# A nanobody against a BrnT family toxin

The target is a bacterial BrnT family toxin.

Target sequence: MEFEWDKKKAKINEKKHRVSFHEAGTVFGDPLALTFNDPDNSINEFRLITFGLSRLGKKLIVSHTMRGEKTRIISARLMTKYEVKIYEEN

Starting nanobody, numbered sequentially rather than by an antibody scheme: QVQLQESGGGLVQAGGSLRLTCALSERTRGSIYLGWFRQPPGKEREFVASLNLIGGSTHYTDSVKGRFTISRDNAENTLYLQMNSLKTEDTAVYYCAAEKPRRPGGPEAYYYWGQGTQVTVSS

Backbone model:
């Protein structure tokens, strides 16, 4: 799986959420990852939300879209307690 | 086994109110996109309202805006549709739905559906 992102957004996201987009990409290697449609944020593009465990063991929620064959990472953060329940109970 | 169970339908006069209830199963506890749809007599099922549990945003079809409210009770794992100022055109079978997430190598996303509850609005 190939990734891309806006470098400025990645820096802002890492400062705000303490999660690099490089680490966020590792979530897509989680065999237990869950992906939902995100129609609320799908205005000019089809957006998705993925819940997963990063290679560093962090439980992350990653907002992304498809750009050709690449996955474009838009944002990433730690799961809330409620979101952890979604991930663990599925 | 996944079960969505609608209740609260019935016969009501125009201008009246009803509150529909959808009991969510444990399998649907993991859903983040919940909704209500309706099928009027002789017509296809149409969207009514949705609730995104991430952030709490709601959406409504234009014909019900200001009259219907979707909400959820986390403690009881229950989805509601409060319907006020009912009109004869609101007559339909109402269905609740929950989005099933995709897994790697699994099927594409689809919805769990309830059996439906009849709402009849008389003039």
């Amino acid at each position: 799986m190939e990734f891309e992102w806006d470098k400025k957004k990645a820096k802002i996201n890492e400062k705000k959420h303490r999660v690099s987009f490089h680490e966020a990409g590792t979530v897509f290697g989680d065999p237990l990852a869950l992906t939902f449609n995100d129609p609320d944020n799908s205005i000019n593009e089809f957006r998705l939300i993925t819940f997963g465990l990063s290679r560093l063991g962090k439980k992350l929620i990653v907002s992304h879209t498809m750009r050709g064959e690449k996955t474009r990472i838009i944002s990433a953060r730690l799961m809330t307690k409620y979101e952890v329940k979604i991930y663990e109970e599925n | 086994q996944v079960q969505l169970q609608e209740s609260g339908g019935g016969l009501v006069q125009a201008g009246g109110s009803l509150r529909l209830t959808c009991a969510l199963s444990e399998r649907t506890r993991g859903s983040i996109y919940l909704g209500w749809f309706r099928q009027p007599p002789g017509k296809e099922r149409e969207f009514v309202a949705s609730l995104n549990l991430i952030g709490g945003s709601t959406h409504y079809t234009d014909s019900v805006k200001g009259r219907f409210t979707i909400s959820r009770d986390n403690a009881e794992n229950t989805l509601y549709l409060q319907m006020n100022s009912l009109k004869t055109e609101d007559t339909a079978v109402y269905y609740c739905a929950a989005e099933k997430p995709r897994r790697p190598g699994g099927p594409e996303a689809y919805y769990y559906w309830g059996q439906g509850t009849q709402v009849t609005v008389s003039s």

All structures and outcomes described here are computational predictions of the interface, not measurements.

## CDR3 beside Leu34 and Asn37

The first mutant is A109Q. In the starting design, which serves as the baseline, Ala109 of CDR3 only grazes the target's Asn37. Predicted binding is essentially unchanged. The longer, polar glutamine finds no stable partner, and the binder's Leu53 loses its packing against the target's Tyr82. Alanine stays.

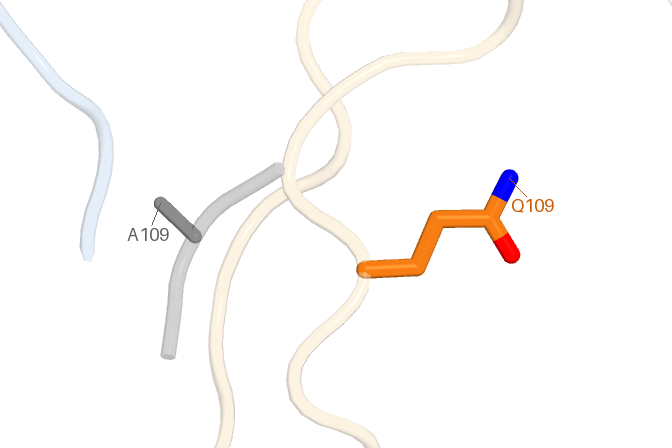
Close-up of A109Q with the old binder laid onto the new pose, the old side chain in gray and the new in orange; target residues, blue in these views, are too distant to be drawn here. The close-ups each come from a single predicted structure, whose polar contacts are dashed; the text counts only contacts that most of the models share.

R103T replaces a CDR3 arginine that packs against the target's Leu34 and Asn90 and hydrogen-bonds to the Asn90 backbone. The mutant comes out about level in the prediction and is not kept. Threonine merely brushes the target's Ala33 and Leu34, which suggests that the arginine's contacts contribute little. A hydrogen bond to a flexible chain end may be worth no more than the bonds to water it replaces.

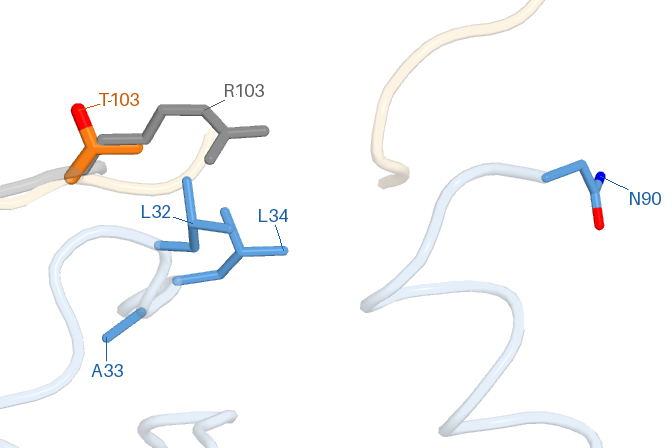
Close-up of R103T with target residues Leu32, Ala33, Leu34 and Asn90.

## CDR2 at Asp40

S57D alters a CDR2 serine that hydrogen-bonds to the target's Asp40. No appreciable change in affinity is expected, and the baseline stands. The aspartate places a negative charge close to Asp40, normally an unfavorable arrangement. It may be tolerated because the binder's Asn52 and His59 also bond to that carboxylate.

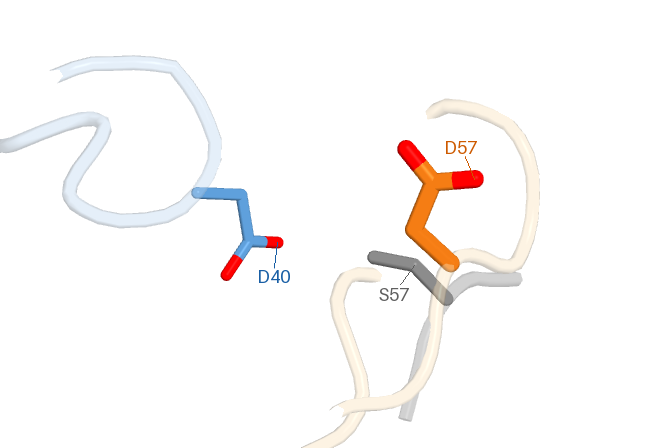
Close-up of S57D with target residue Asp40.

## CDR1, CDR2 and the target's C-terminal region

Gly30 of CDR1 lies lightly against the target's Phe36, Ile86 and Asn90, and G30D gives it an acidic side chain. The prediction leaves this mutant level with the baseline. Asp30 packs on Asn90 and the binder's Arg103 gains a hydrogen bond to the same residue, but the binder's Ile32 loses contact with Ile86. Gains and losses plausibly cancel, and glycine is retained.

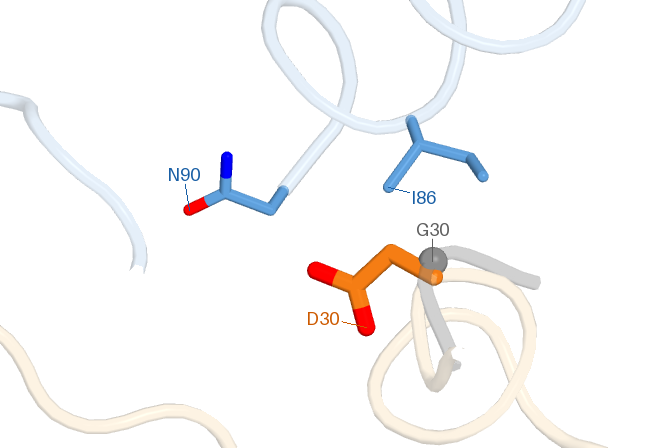
Close-up of G30D with target residues Ile86 and Asn90.

G30S+I54F changes the same glycine along with Ile54 of CDR2, which packs on the target's Glu83. Predicted binding is about the same, so neither mutation is adopted. Ser30 makes only glancing contacts, while Phe54 spreads over the target's Ile49, Ile61, Arg77 and Glu83. There is evidently room for an aromatic ring, but in this pairing the wider contact brings no computed benefit.

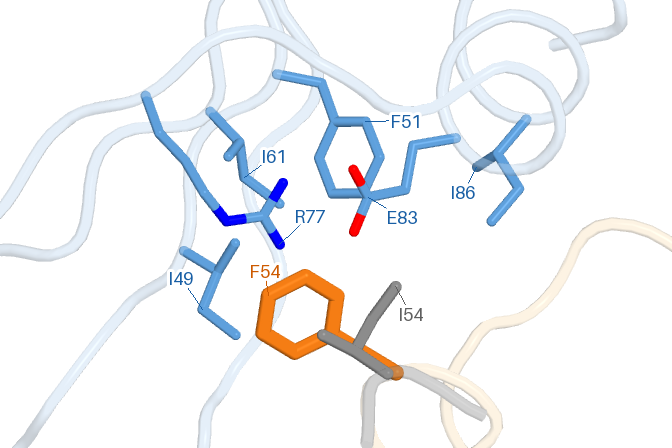
Close-up of I54F with target residues Ile49, Phe51, Ile61, Arg77, Glu83 and Ile86.

G30R puts a long, basic side chain in place of the glycine near Phe36, Ile86 and Asn90. This mutation is expected to enhance affinity, and it enters the baseline. Arg30 packs against the target's Glu89 and forms a salt bridge with it, while its backbone hydrogen-bonds to Asn90; the binder's Arg103 stops packing on Asn90. The target ends in an acidic stretch, and arginine probably suits it by offering a reach and positive charge that aspartate and serine lack.

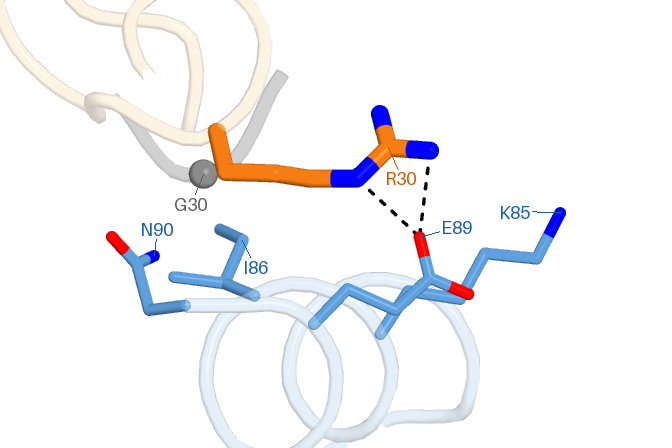
Close-up of G30R with target residues Lys85, Ile86, Glu89 and Asn90.

## CDR3 along the strand from Leu34 to Asn37

P104F exchanges a CDR3 proline that rests on the target's Pro31 and Ala33. The mutant comes out behind the G30R baseline in the prediction and is set aside. Phenylalanine settles on no target residue, and Arg30 loses its backbone hydrogen bond to Asn90. In this version of the loop, the mutation seems to give up the proline's packing and rigidity for nothing in return.

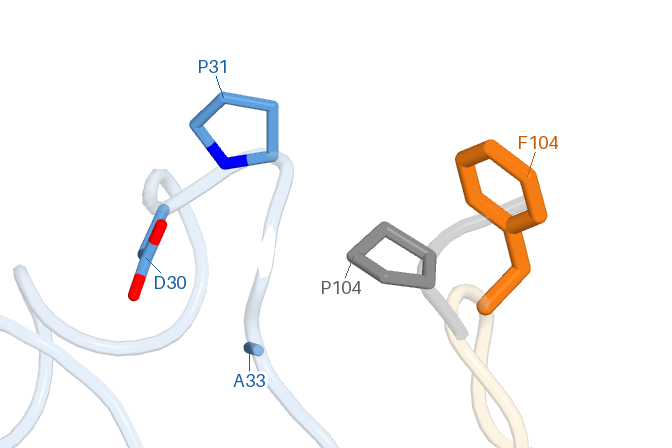
Close-up of P104F with target residues Asp30, Pro31 and Ala33.

A109Q is next made on the G30R baseline, where Ala109 has no lasting contact with the target. The computed result is a tie. Gln109 likewise finds no partner, and the baseline keeps alanine.

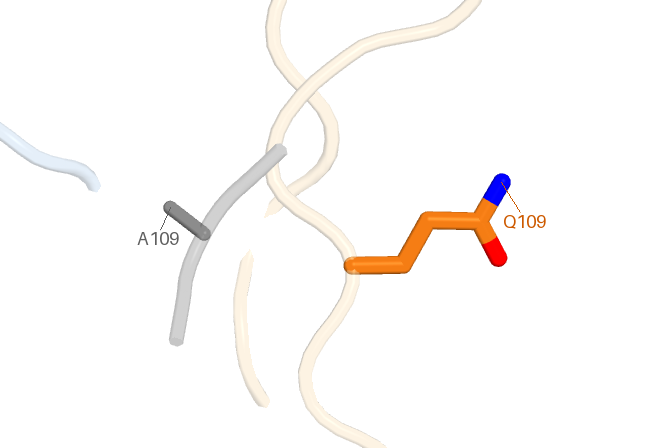
Close-up of A109Q with the old binder laid onto the new pose and no target residue near enough to be drawn.

E99D+A109Q combines that mutation with a shortening of Glu99 in CDR3. The glutamate packs on the target's Phe36 and Asn37 and hydrogen-bonds to both the side chain and backbone of Asn37. Predicted binding is improved, and both mutations are carried forward.

Asp99 keeps only the packing on Phe36, and Gln109 still has no steady contact. CDR1 rearranges: Arg29 packs on the target's Glu89, and Arg30 trades its salt bridge and its bond to Asn90 for hydrogen bonds to the backbone of Ile86 and Tyr87. The binder's Ile32 loses contact with Phe51. Since A109Q alone makes no difference, E99D or the combination is the likely cause, perhaps by letting the loops seat differently.

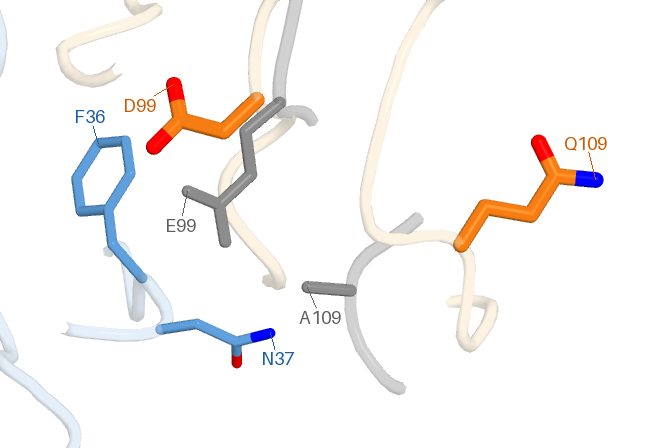
Close-up of E99D+A109Q with target residues Phe36 and Asn37.

P104F is now made on the G30R+E99D+A109Q baseline, in which Pro104 still lies on the target's Pro31 and Ala33. Here the mutant comes out ahead in the prediction and becomes the baseline. Phe104 again has no steady contact. Instead, Tyr33 of CDR1 gains packing and a hydrogen bond with the target's Asp38, plus a bond to the Asp40 backbone, while Asp99 leaves Phe36 and Arg103 leaves Leu34.

The ring's own contacts do not explain the gain. Removing proline may free the loop in a way that helps only once Asp99 and Gln109 are present. The same mutation can have opposite predicted effects on different backgrounds.

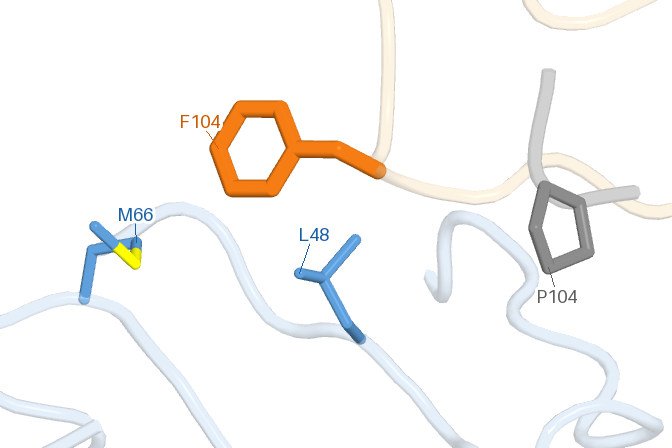
Close-up of P104F with the old binder laid onto the new pose, showing target residues Leu48 and Met66.

## CDR1 and the loop from Asp38 to Asp40

S31G+Y33P changes two CDR1 residues. Ser31 scarcely reaches the target's Tyr82 and Ile86, whereas Tyr33 packs along Asp38, Pro39 and Asp40 and hydrogen-bonds to both aspartates. The pair is expected to reduce affinity sharply and is dropped. The model cannot place the binder with confidence, so no new contacts can be read. Losing the tyrosine could be responsible, as could the effects of glycine and proline on the backbone.

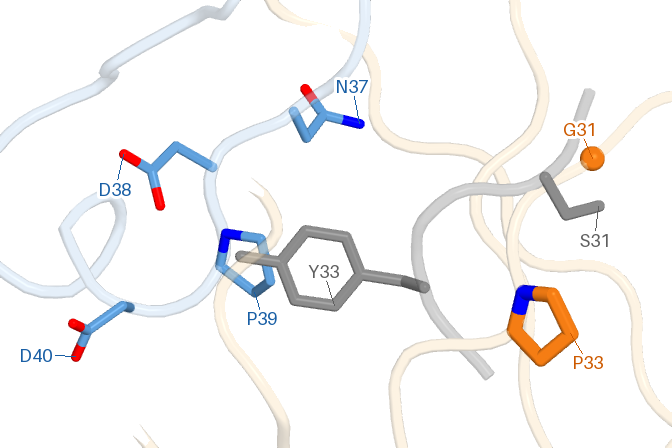
Close-up of S31G+Y33P with target residues Asn37, Asp38, Pro39 and Asp40.

Y33L+P101I replaces that tyrosine together with Pro101 of CDR3, which sits on the target's Leu34 and Phe36. This mutant falls far behind in the prediction, leaving the baseline in place. Leu33 touches only Pro39, Ile101 touches only Phe36, and the pose shifts. The backbones of the binder's Arg29 and Ser31 now bond to Tyr82, while Arg30 loses its hold on Leu34, Ile86 and Tyr87. Leucine cannot hydrogen-bond to the aspartates and isoleucine may reshape CDR3, but their shares of the loss cannot be separated.

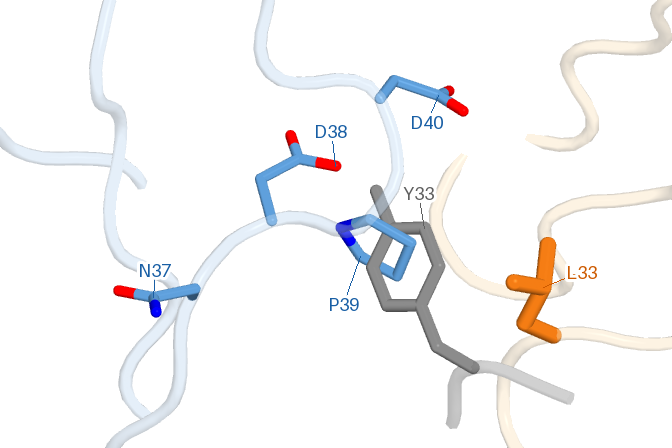
Close-up of Y33L with target residues Asn37, Asp38, Pro39 and Asp40.

Y33N+E108D pairs a small polar residue in place of Tyr33 with a shortening of Glu108, a CDR3 residue in faint contact with the target's Asn37. Predicted binding is reduced, and neither mutation is kept. Asn33 packs on Pro39 and bonds to the Asn37 backbone, while Asp108 has no stable partner. The binder's Asn52 also loses its bond to Asp40, and Gln109 its packing on Pro39. Asparagine may be too short to stand in for tyrosine, although E108D could contribute.

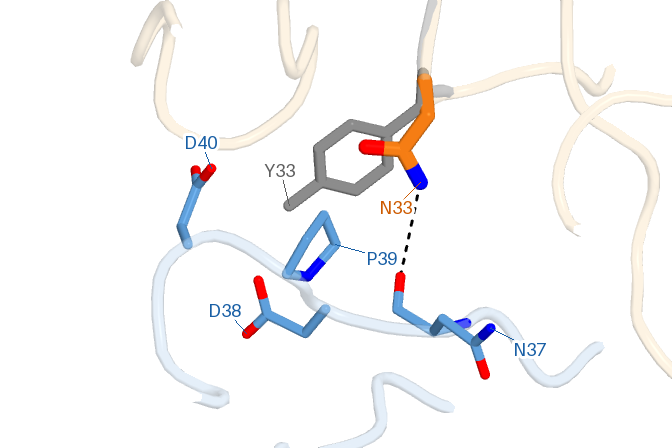
Close-up of Y33N with target residues Asn37, Asp38, Pro39 and Asp40.

Y33F removes only the hydroxyl of the tyrosine, the group able to donate a hydrogen bond to the target's Asp38 or Asp40. The mutant comes out behind in the prediction, so tyrosine stays. Phe33 still packs on Asp38 and Pro39 but makes no hydrogen bonds. Taken together, the variants suggest that this acidic loop favors a ring with a polar tip.

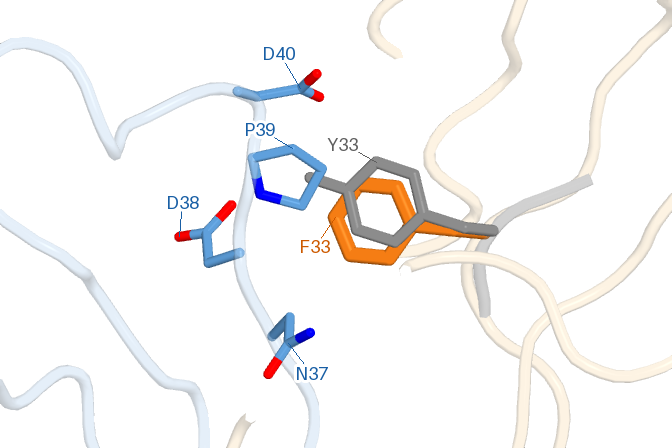
Close-up of Y33F with target residues Asn37, Asp38, Pro39 and Asp40.

## CDR3 and the surface around Phe28

P107G+Y110E changes two CDR3 residues, neither of which holds a steady contact with the target. The pair is expected to enhance affinity, and both mutations join the baseline. Gly107 and Glu110 make no steady contacts either, so the effect appears indirect. The binder's Ile32 regains Phe51, Asp99 regains Phe36, and Phe104 reaches the target's Met1, while Tyr33 gives up its contacts with Asp38 and the Asp40 backbone.

In the resulting structure Phe104 also lies against Phe28, His64 and Thr71, and its backbone bonds to Thr35. A more pliable loop may help the ring settle there, though neither mutation can be credited alone.

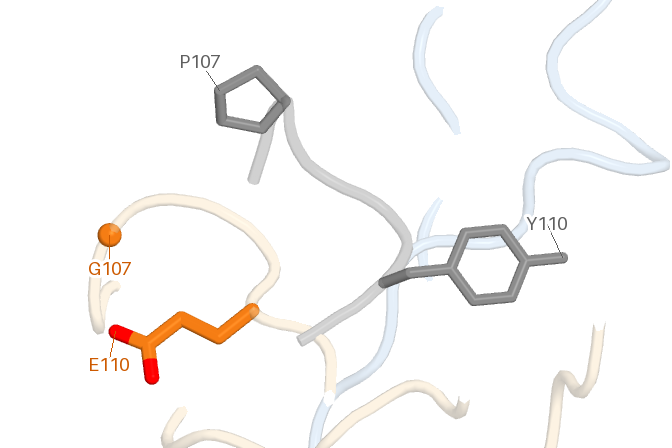
Close-up of P107G+Y110E with the old binder laid onto the new pose and no target residue near enough to be drawn.

N52D+F104W enlarges that ring, seated among the target's Met1, Phe28, His64 and Thr71, and makes an acid of Asn52, which hydrogen-bonds to Asp40. Predicted binding is greatly reduced, and the baseline is unchanged. Trp104 packs on Met1, Phe28, Thr35, His64 and Met66, with its backbone now bonded to Ala33. Asp52 barely reaches Ile49, and both it and the binder's His59 lose their bonds to Asp40. New contacts between Arg30 and Glu89 do not make up the difference. Repulsion from Asp40 is a plausible cause, but the bulkier ring may share the blame.

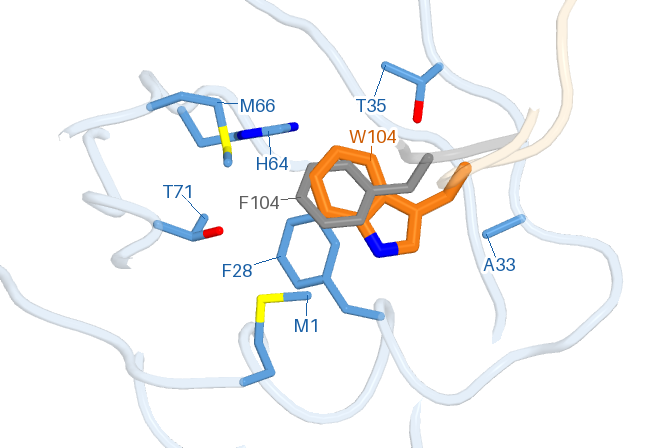
Close-up of F104W with target residues Met1, Phe28, Ala33, Thr35, His64, Met66 and Thr71.

D99S+F104Y removes the charge from Asp99, which packs on the target's Phe36, and adds a hydroxyl to Phe104 at its site beside Phe28. A large drop in affinity is predicted, and the mutant is not adopted. Ser99 still touches Phe36. Tyr104 extends its packing to Thr35, Leu48 and Met66 and hydrogen-bonds to Thr71, though its backbone bond to Thr35 is gone, and the binder's Tyr33 regains Asp38. These contacts do not account for so large a loss. Burying a hydroxyl may be costly, or Asp99 may help hold CDR3 in shape.

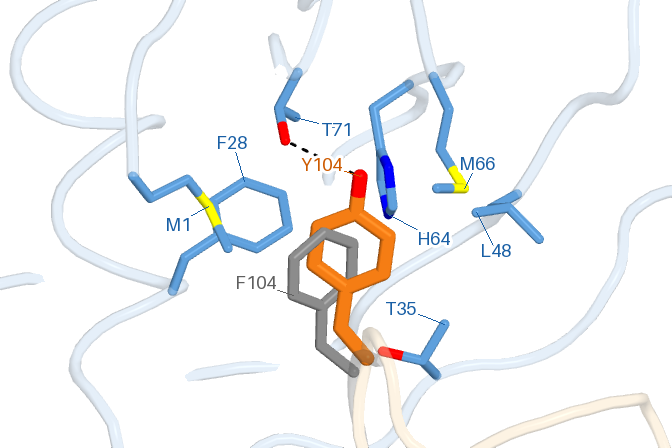
Close-up of F104Y with target residues Met1, Phe28, Thr35, Leu48, His64, Met66 and Thr71.

## The whole interface

The best design is G30R+E99D+P104F+P107G+A109Q+Y110E. It comes out far ahead of the starting nanobody in the prediction, and its interface is modelled with confidence.

Its sequence is: QVQLQESGGGLVQAGGSLRLTCALSERTRRSIYLGWFRQPPGKEREFVASLNLIGGSTHYTDSVKGRFTISRDNAENTLYLQMNSLKTEDTAVYYCAADKPRRFGGGEQEYYWGQGTQVTVSS

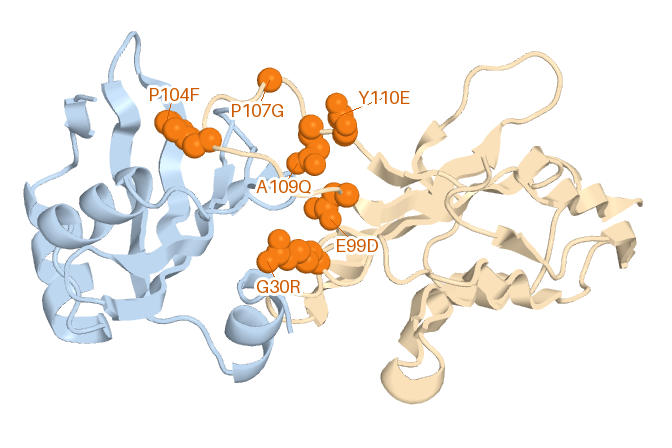
The whole complex, with the target in pale blue, the binder in pale orange and side chains that differ from the start as orange spheres.

At the target's acidic C-terminus, the predictions favor long, basic side chains in CDR1. The binder's Arg29 forms a salt bridge with Glu89, and Arg30 bonds to the backbone of Ile86 and Tyr87. Nearby they favor nonpolar packing: the binder's Ile32 on Phe36, Phe51 and Ile86, Leu53 on Tyr82, and Ile54 on Phe51 and Glu83. Framework Arg72 adds a hydrogen bond to Tyr82.

The target's Asp40 is met by neutral hydrogen-bond donors, the binder's Asn52, Ser57 and His59. Tyrosine is preferred at binder position 33, even though it retains only its packing on Pro39 in the best design.

CDR3 follows the target's strand, with Pro101 on Leu34 and Phe36, Asp99 on Phe36, Arg102 paired with the Thr35 backbone, and Gln109 bonded to the Asn37 backbone. Phenylalanine at 104 is favored against Met1, Phe28, His64 and Thr71, but only with the supporting changes in the loop.

The predictions argue against replacing Tyr33. They also advise caution over an acid at 52, a larger or more polar ring at 104, serine at 99 and the loss of Pro101, each seen only within an unfavorable pair. Extra contacts alone do not reliably improve predicted binding, and residues that make none can still matter, probably by shaping the loops that do.